Notes on an antibody against a Panacea domain protein

On one loop of this site the target displays a tryptophan, a large, flat side chain that can pack against greasy partners and still offer a hydrogen bond. Around it lie a glutamine and several tyrosines, a helix contributes a phenylalanine, and a flexible stretch nearby mixes acidic residues with an arginine. A binder here has to deal with both greasy and charged surface. The target is an antitoxin SocA-like Panacea domain-containing protein from Lactobacillaceae.

Target sequence: MSMMELSKHVLNVGRNCGVTNLQLQKVMYFTLKDYLKDEGESEFIEKLYDKPFETWQYGPVVPDLYYRYSGNGSMTINDEGKYNNKYSIFDKAIKKYLSEDVFELVERSHQEKFWKEHQGENQERDEYTLDDIIGE

The binder was an antibody Fv, a heavy and a light variable domain that meet the target through loops called CDRs. Swaps were tried in turn on the best design so far, called the template. Every structure described here, and every gain, loss or null result, was computed and not measured.

Starting design, heavy then light chain: VH: EVKLVESGGGLVQPGGSLSLSCAASGFDFDDYTETWVRQPPGKALEWLALINTKLLGGTTEYSASVKGRFTISRDNSQSILYLQMNALRAEDSATYYCTRDNDLAPPAHYWGQGTTLTVSS VL: DIQMTQSPASLSVSVGETVTITCRATKNIRGDLAWYQQKQGRSPQLLVYAASYLADGVPSRFSGSGSGTQFSLRINSLQSEDFGNYYCQHDYNYPKTFGGGTKLEIK

Computed backbone of the complex, before any changes:
């Protein structure tokens, strides 16, 4: 279980539409947020969340995933991913957020208390805990 | 394809003013943070200023060396980045580059060809 | 402001040799470091981002490493096209300062 595996699952679910790096980050964030709000913190999610989101300029980002896919610039990620049945519970949310405008998702993340409070001096980046993702 | 083209460089006397432009194409200009970087002849690169998108609050940041004298701005309808330079000094002589970051964060992935400013008597 | 100290300032080496250039930050910048190559008369080009990831089209003889305050760019089996200037830059916060540069010359 890992955030990397989940990212490949998201890429596969979105393979016919194309997924950008920015879109991948936002879809993963809001998909996990929906799950956490509905199901709470679980052993499944605690094991999945092996790499935290950070408060980046364009909203929550998992740095390792961003850097892995940055070789494509702003273009659609050239990786078909890999579907994994253990993540199928996320498919409905993934499809929902893949259909939304990515910059509207960025703006939505900017309205969250944690992101606003952790803009820091000169754009320092702070890690989201699972509680921070749930928010208020 | 992403393109950035600087213009407006030239010869200016100390204390003078000049405005640089950077024409952008091949991407949705409104969606990206834009940056000016300069390089004096034979010297290192120097980060100068950036301007964020409307989504990021339209904020600007400046290096201490130019704060108060230079103003970065953008015209999203024309996809042009500007640098208004006032109270020019000899040490402002440099090639000026505009840059665009990758999607989510630096570093500068796209650079223009540069435009050269010379400040001399 | 975070200062970037780059060394050496210049190197004179032969084609086929291996070179290491270093960059030190005055503050922990995690892995938020980029390397650029600039050939004479040209704009800089991104080589490495996030300390260790190669930009598209960069030959595998280039590699970046480091985290925190100490970073290196390694060039294995130098080619004639590799001579020029190299700069590090942090992207941790503002201002996003550059190192002083390393001039790599043919021996």
């Amino acid at each position: 279980m890992s955030m990397m595996e989940l990212s490949k699952h998201v890429l596969n679910v979105g393979r016919n539409c194309g997924v950008t790096n920015l879109q991948l980050q936002k879809v993963m964030y809001f998909t996990l947020k929906d799950y956490l709000k509905d199901e709470g913190e679980s052993e499944f999610i605690e094991k999945l969340y092996d790499k935290p989101f950070e408060t980046w300029q364009y909203g929550p980002v998992v740095p390792d995933l961003y850097y892995r896919y940055s070789g494509n610039g702003s273009m659609t990620i050239n990786d078909e991913g890999k579907y994994n049945n253990k993540y199928s519970i996320f498919d409905k949310a993934i499809k929902k957020y893949l259909s939304e405008d990515v910059f509207e998702l960025v703006e939505r993340s900017h309205q969250e208390k944690f992101w606003k409070e952790h803009q820091g001096e000169n754009q320092e980046r702070d890690e989201y805990t699972l509680d921070d993702i749930i928010g208020e | 394809e992403v393109k950035l083209v600087e213009s407006g460089g030239g010869l200016v006397q100390p204390g003078g003013s000049l405005s640089l432009s950077c024409a952008a194409s091949g991407f949705d200009f409104d969606d990206y943070t834009e940056t000016w970087v300069r390089q004096p002849p034979g010297k290192a690169l120097e980060w100068l200023a950036l301007i964020n998108t409307k989504l990021l609050g339209g904020t600007t940041e400046y290096s201490a060396s130019v704060k108060g004298r230079f103003t970065i701005s953008r015209d999203n309808s024309q996809s042009i980045l500007y640098l208004q330079m006032n109270a020019l000094r000899a040490e402002d002589s440099a090639t000026y580059y505009c840059t665009r970051d990758n999607d989510l964060a630096p570093p500068a992935h796209y650079w223009g060809q540069g435009t050269t400013l010379t400040v001399s008597s | 402001d975070i200062q970037m100290t780059q060394s050496p300032a210049s190197l004179s080496v032969s084609v086929g040799e291996t070179v290491t250039i270093t960059c030190r930050a005055t503050k922990n910048i995690r892995g938020d470091l980029a390397w650029y190559q600039q050939k004479q008369g040209r704009s800089p080009q991104l080589l490495v981002y996030a300390a260790s990831y190669l930009a598209d089209g960069v030959p595998s003889r280039f590699s970046g490493s480091g985290s925190g305050t100490q970073f290196s760019l390694r060039i294995n089996s130098l080619q004639s096209e590799d001579f020029g200037n190299y700069y590090c830059q942090h992207d941790y916060n503002y201002p996003k300062t550059f190192g002083g540069g390393t001039k790599l010359e043919i021996k």

Binder residues carry the prefix H: or L:, and residues without a prefix belong to the target. Numbers run sequentially along each chain.

The first variant combined H:L56G in CDR-H2 with L:D32G in CDR-L1. H:Leu56 had packed on Gln57 and Tyr58, and L:Asp32 had formed a salt bridge with Arg125. If the two swaps were introduced into the binder, binding to the target was predicted to weaken, so the template stayed as it was. The model placed neither glycine with confidence. Glycine has no side chain, so a greasy contact and a charge were probably both given up, though the pair cannot be split.

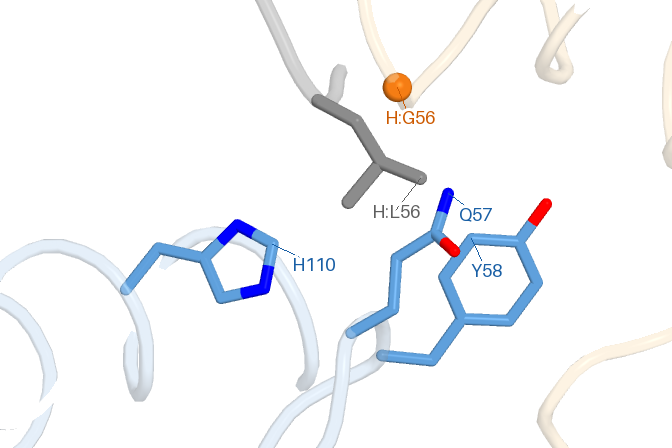
Close-up of H:L56G, with the old side chain gray, the new one orange and the target's Gln57, Tyr58 and His110 blue. Throughout, dashed lines are the polar contacts of just the one model drawn; some don't hold up in repeat predictions, and the text doesn't count them.

The next variant paired H:A105L in CDR-H3 with L:D91E in CDR-L3. H:Ala105 had made a hydrogen bond to Tyr66 through its backbone, while L:Asp91 had only a marginal contact with Arg125. In this variant, the predicted bond with the target was weaker than in the template, which was kept. Neither new side chain settled into a reliable position, so the contacts do not say which swap did the harm.

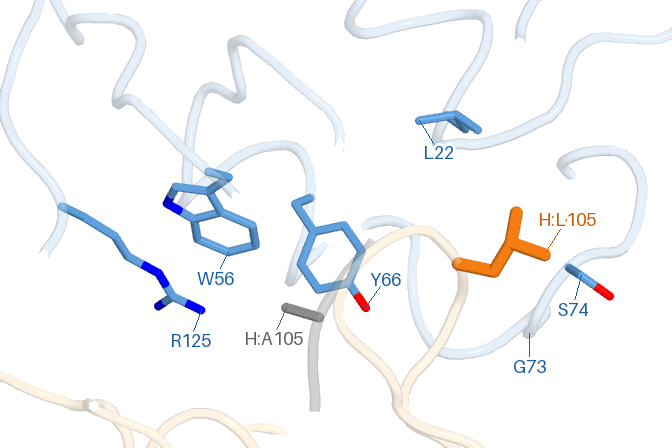
Close-up of H:A105L, the variant laid onto the earlier design's pose, with the target's Leu22, Trp56, Tyr66 and Arg125 among the residues drawn.

H:Ala105 was then changed to something larger still, H:A105W, together with L:A50L in CDR-L2. L:Ala50 had packed on Tyr67, and H:Ala105 still had its backbone hydrogen bond to Tyr66. Model output for H:A105W with L:A50L: severely impaired binding to the target. The template did not change. Again no trustworthy placement emerged for either residue. Both swaps added bulk where alanine had been, and a clash is a reasonable suspicion, but not one the model showed.

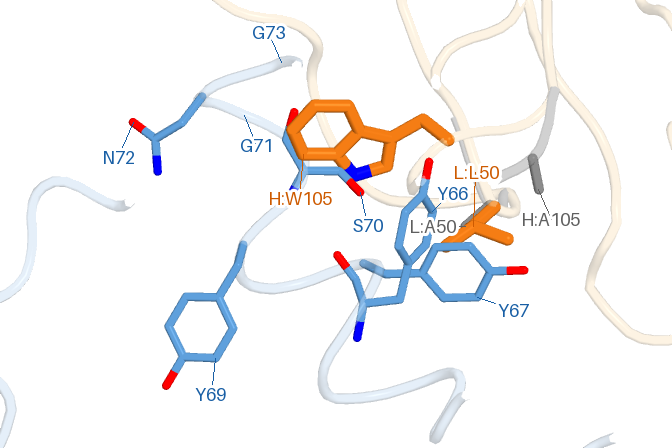
Close-up of H:A105W and L:A50L, the variant laid onto the earlier design's pose, with the target's Tyr66, Tyr67 and Ser70 among the residues drawn.

A single swap followed at the edge of the light chain's footprint, L:D56L in CDR-L2. L:Asp56 had packed on Gly71. As far as predicted binding to the target goes, L:D56L was neutral, and it was not carried forward. The leucine held no steady contact, and H:Leu104 lost its packing on Leu22. Glycine offers little for any side chain to grip, which may be why the exchange mattered so little.

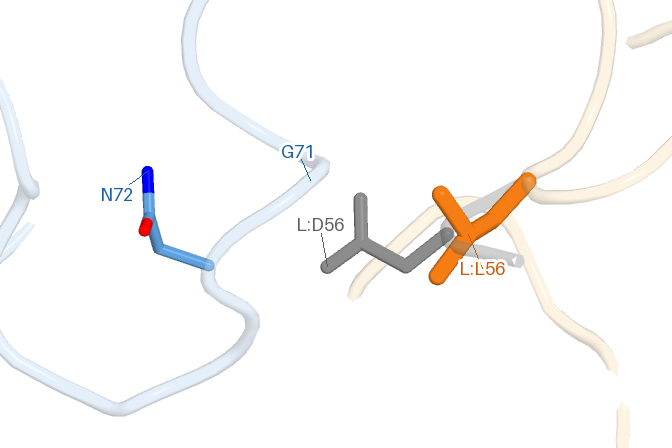
Close-up of L:D56L, with the target's Gly71 and Asn72 drawn.

The next variant joined H:L104M in CDR-H3 with L:D32Y in CDR-L1. H:Leu104 had sat in a greasy pocket, packing on Leu22, Trp56, Tyr58, Val61 and Tyr66. L:Asp32 had its salt bridge with Arg125. Annotation // H:L104M with L:D32Y // probably a better binder, by prediction. Both swaps entered the template. H:Met104 kept its packing on Leu22, Tyr58 and Tyr66 and added a backbone hydrogen bond to Tyr66. L:Tyr32 packed on Trp56 and Arg125 and made hydrogen bonds to Glu54 and Trp56, while L:Asp91 took up a salt bridge with Arg125. An aromatic side chain with a hydroxyl plausibly suits this mixed corner, but the gain belongs to the pair.

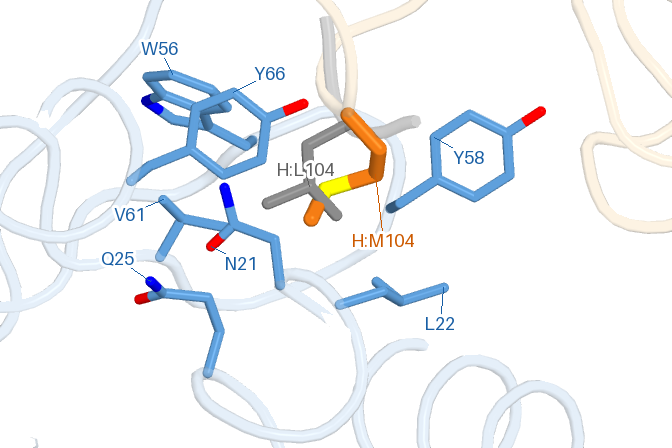
Close-up of H:L104M, with the target's Leu22, Trp56, Tyr58, Val61 and Tyr66 among the residues drawn.

H:D103F, also in CDR-H3, came next. In the template H:Asp103 was busy: it packed on Trp56 and Gln57, its side chain bonded to the backbone of Gln57, its backbone bonded to Tyr66, and it formed a salt bridge with Arg125. Outcome of H:D103F: predicted to stabilize the complex with the target. The phenylalanine became part of the template. It packed on Leu22, Gly73 and Ser74 and kept the backbone hydrogen bond to Tyr66. Several polar contacts disappeared, including those of H:Asn52 to Gln57 and of the backbones of H:Met104 and H:Ala105 to Tyr66. The likely reading is that new nonpolar packing more than paid for them.

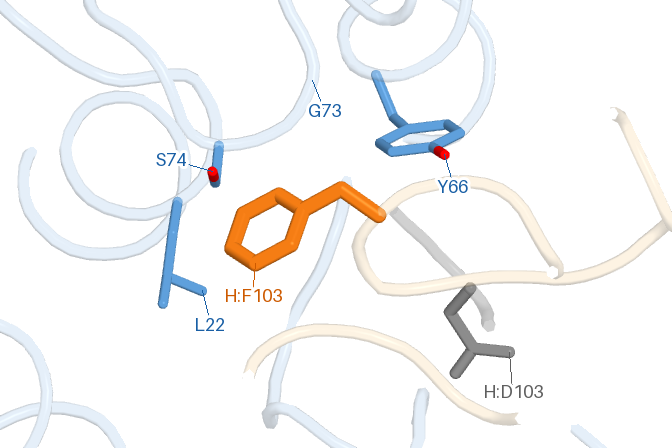
Close-up of H:D103F, the old binder laid onto the new pose, with the target's Leu22, Tyr66, Gly73 and Ser74 drawn.

Attention returned to CDR-H2 with H:L56M, at a leucine that packed on Gln57 and Tyr58. If H:L56M was introduced into the binder, binding to the target was predicted to weaken, and the leucine stayed. Yet the methionine held both contacts and added His110, and H:Asn52 regained its hydrogen bond to Gln57. The contacts do not explain this loss, a useful reminder that a longer contact list is not always a better interface.

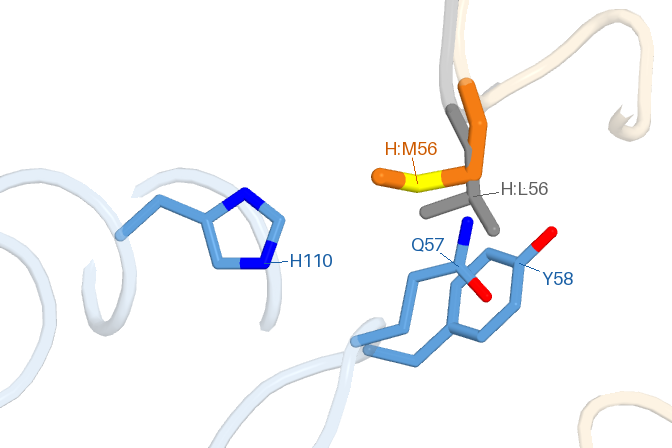
Close-up of H:L56M, with the target's Gln57, Tyr58 and His110 drawn.

One position earlier, H:L55F replaced a leucine that packed on Tyr58 and the target's Phe103. In the H:L55F variant, the predicted bond with the target was stronger than in the template, and the swap was kept. H:Phe55 held both contacts and reached Val106 and Glu107 as well. A larger aromatic side chain probably covered more of this largely nonpolar patch.

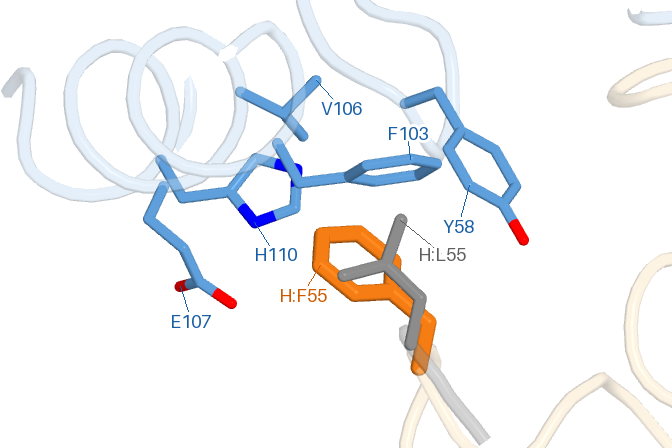
Close-up of H:L55F, with the target's Tyr58, Phe103, Val106, Glu107 and His110 drawn.

The light chain's third loop was next, with L:Y92R. L:Tyr92 had packed on Glu124 and made a backbone hydrogen bond to Arg125. Model output for L:Y92R: essentially unaltered binding to the target. The tyrosine remained in the template. The arginine formed a salt bridge with Glu124, as opposite charges would suggest, but L:Lys27 lost its own salt bridge with that same residue, and L:Tyr32 lost its hydrogen bond to Trp56. Gains and losses may simply have cancelled.

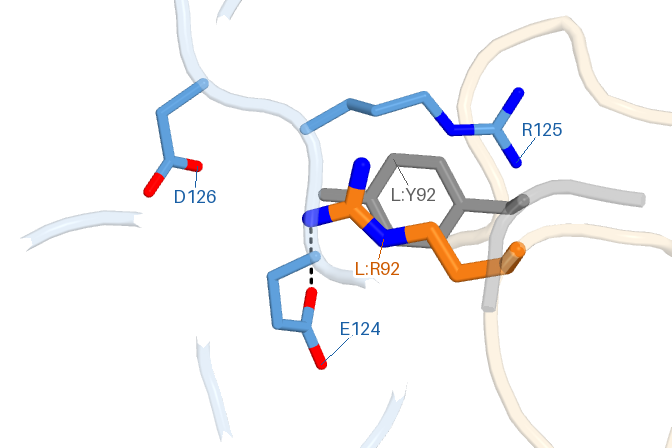
Close-up of L:Y92R, with the target's Glu124, Arg125 and Asp126 drawn.

L:Y92R then reappeared alongside L:Y94L. L:Tyr94 had packed on Asn122 and Gln123, with a side-chain hydrogen bond to Gln123 and a backbone-to-backbone one with Asn122. As far as predicted binding to the target goes, the pair was beneficial, and both swaps joined the template. L:Leu94 kept the packing and the backbone bond but lost the hydrogen bond to Gln123. L:Arg92 now bridged to both Glu124 and Asp126 and bonded to the backbone of Arg125. Since L:Y92R alone had been neutral, the gain depended on adding L:Y94L, which was never tried by itself.

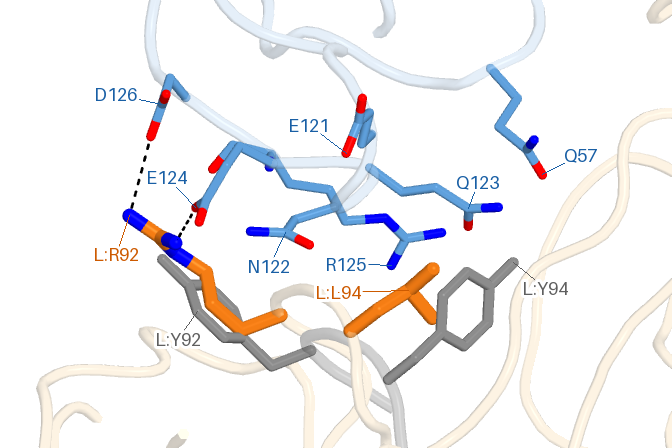
Close-up of L:Y94L and L:Y92R, with the target's Asn122, Gln123, Glu124, Arg125 and Asp126 among the residues drawn.

Two tyrosines that packed on Tyr67 were changed together: L:Y49K, in the framework, and L:Y53H, in CDR-L2. Annotation // L:Y49K with L:Y53H // probably a worse binder, by prediction. The tyrosines stayed. Both new residues still packed on Tyr67, the lysine adding a hydrogen bond to Ser70 and the histidine one to Asp64. However, L:Arg92 lost its hydrogen bonds to the backbone of Arg125. Less aromatic surface against Tyr67 may also have counted, though the two swaps cannot be separated.

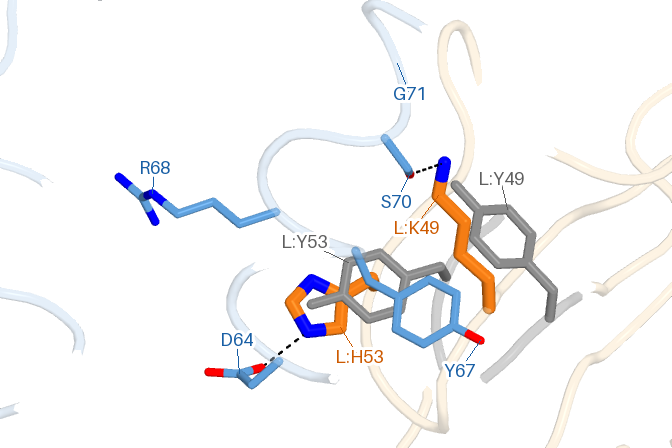
Close-up of L:Y53H and L:Y49K, with the target's Asp64, Tyr67, Arg68 and Ser70 among the residues drawn.

H:A105L came back, this time with L:R30L in CDR-L1. H:Ala105 now packed on Trp56 and Tyr66. L:Arg30 held a salt bridge with Glu54, bonded to the backbone of Arg125 and packed on Glu127. Outcome of H:A105L with L:R30L: predicted to stabilize the complex with the target. Both leucines entered the template. H:Leu105 packed on Tyr67, and L:Leu30 kept only Glu127. Elsewhere H:Asn52 gained a hydrogen bond to Gln123. Extra nonpolar surface at H:105 may have helped, but neither swap was tested alone, and H:A105L had earlier been part of a weaker pair.

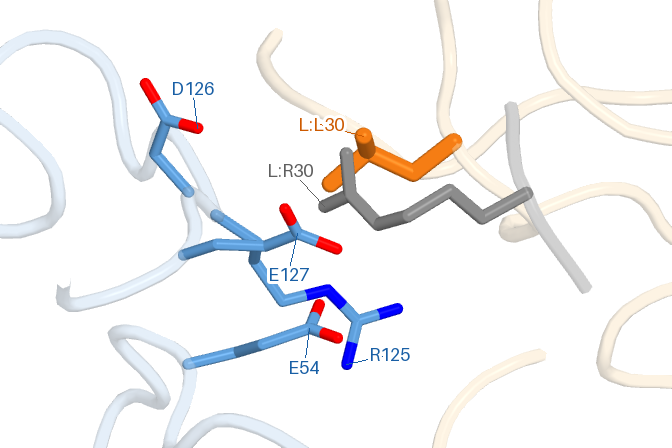
Close-up of L:R30L, with the target's Glu54, Arg125, Asp126 and Glu127 drawn.

L:L94G then stripped the side chain from a residue that packed on Asn122 and Gln123 and made backbone hydrogen bonds to Asn122. If L:L94G was introduced into the binder, binding to the target was predicted to weaken greatly, so L:Leu94 stayed. The glycine kept only a trace of contact with Asn122, and H:Asn52 lost its hydrogen bonds to Gln57 and Gln123. Without a side chain, the loop probably lost its hold here.

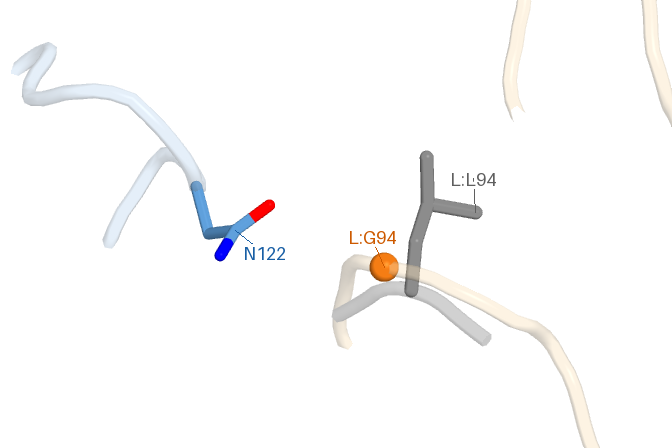
Close-up of L:L94G, the old binder laid onto the new pose, with the target's Asn122 drawn.

Another variant joined H:N52G in CDR-H2 with L:R92E in CDR-L3. H:Asn52 had bonded to Gln57 and Gln123. L:Arg92 had a salt bridge with Asp126 and hydrogen bonds to the backbone of Arg125. In this variant, the predicted bond with the target was far weaker than in the template, which was retained. Neither new residue was placed with confidence. A glutamate near Glu124 and Asp126 would be expected to repel them, and glycine cannot replace the asparagine's side-chain bonds, but the two effects were not separated.

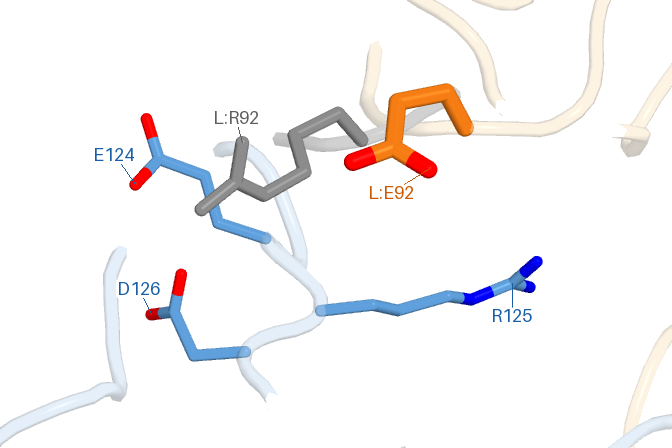
Close-up of L:R92E, with the target's Glu124, Arg125 and Asp126 drawn.

The best design overall was therefore the template that took in H:A105L and L:R30L. It also carried H:L55F, H:D103F, H:L104M, L:D32Y, L:Y92R and L:Y94L, and it was predicted to bind far better than the starting design.

Final design, heavy then light chain: VH: EVKLVESGGGLVQPGGSLSLSCAASGFDFDDYTETWVRQPPGKALEWLALINTKFLGGTTEYSASVKGRFTISRDNSQSILYLQMNALRAEDSATYYCTRDNFMLPPAHYWGQGTTLTVSS VL: DIQMTQSPASLSVSVGETVTITCRATKNILGYLAWYQQKQGRSPQLLVYAASYLADGVPSRFSGSGSGTQFSLRINSLQSEDFGNYYCQHDRNLPKTFGGGTKLEIK

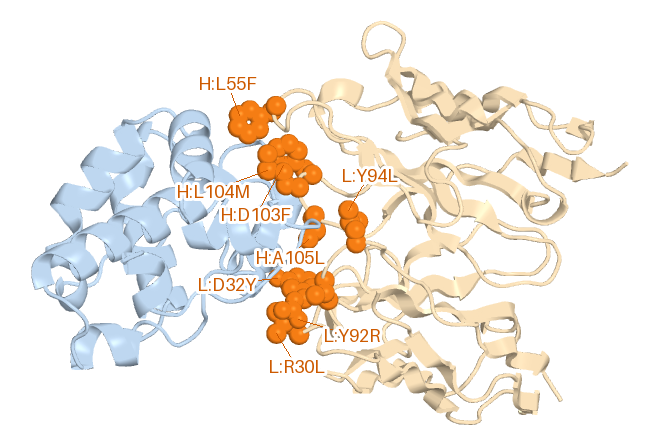
The whole final complex, target pale blue and binder pale orange, with the side chains that differ from the start as orange spheres.

What, then, does this target want from a binder? The predictions favor nonpolar side chains across the heavy chain's contacts. At H:55 a phenylalanine suits the patch around Tyr58 and the target's Phe103, and at H:103 a phenylalanine did better than an aspartate despite the polar contacts it cost. At H:56 leucine is the safest choice: methionine alone was weaker, and glycine was weaker in a pair. Methionine at H:104 and leucine at H:105 belong to the best design, but only as parts of pairs, and tryptophan at H:105 appeared in a much weaker one. Asparagine at H:52 looks worth keeping for its hydrogen bonds to Gln57 and Gln123.

On the light chain, tyrosine at L:32 appears to suit the corner formed by Glu54, Trp56 and Arg125, and the tyrosines at L:49 and L:53 are best left facing Tyr67. L:94 needs a real side chain, with leucine serving well beside an arginine at L:92. That arginine faces acidic residues, so a negative charge there is best avoided, although the evidence comes from a double swap. L:56 matters little. The broader lesson is to fill the greasy surface, match charge with opposite charge, and be wary of glycine at contact positions.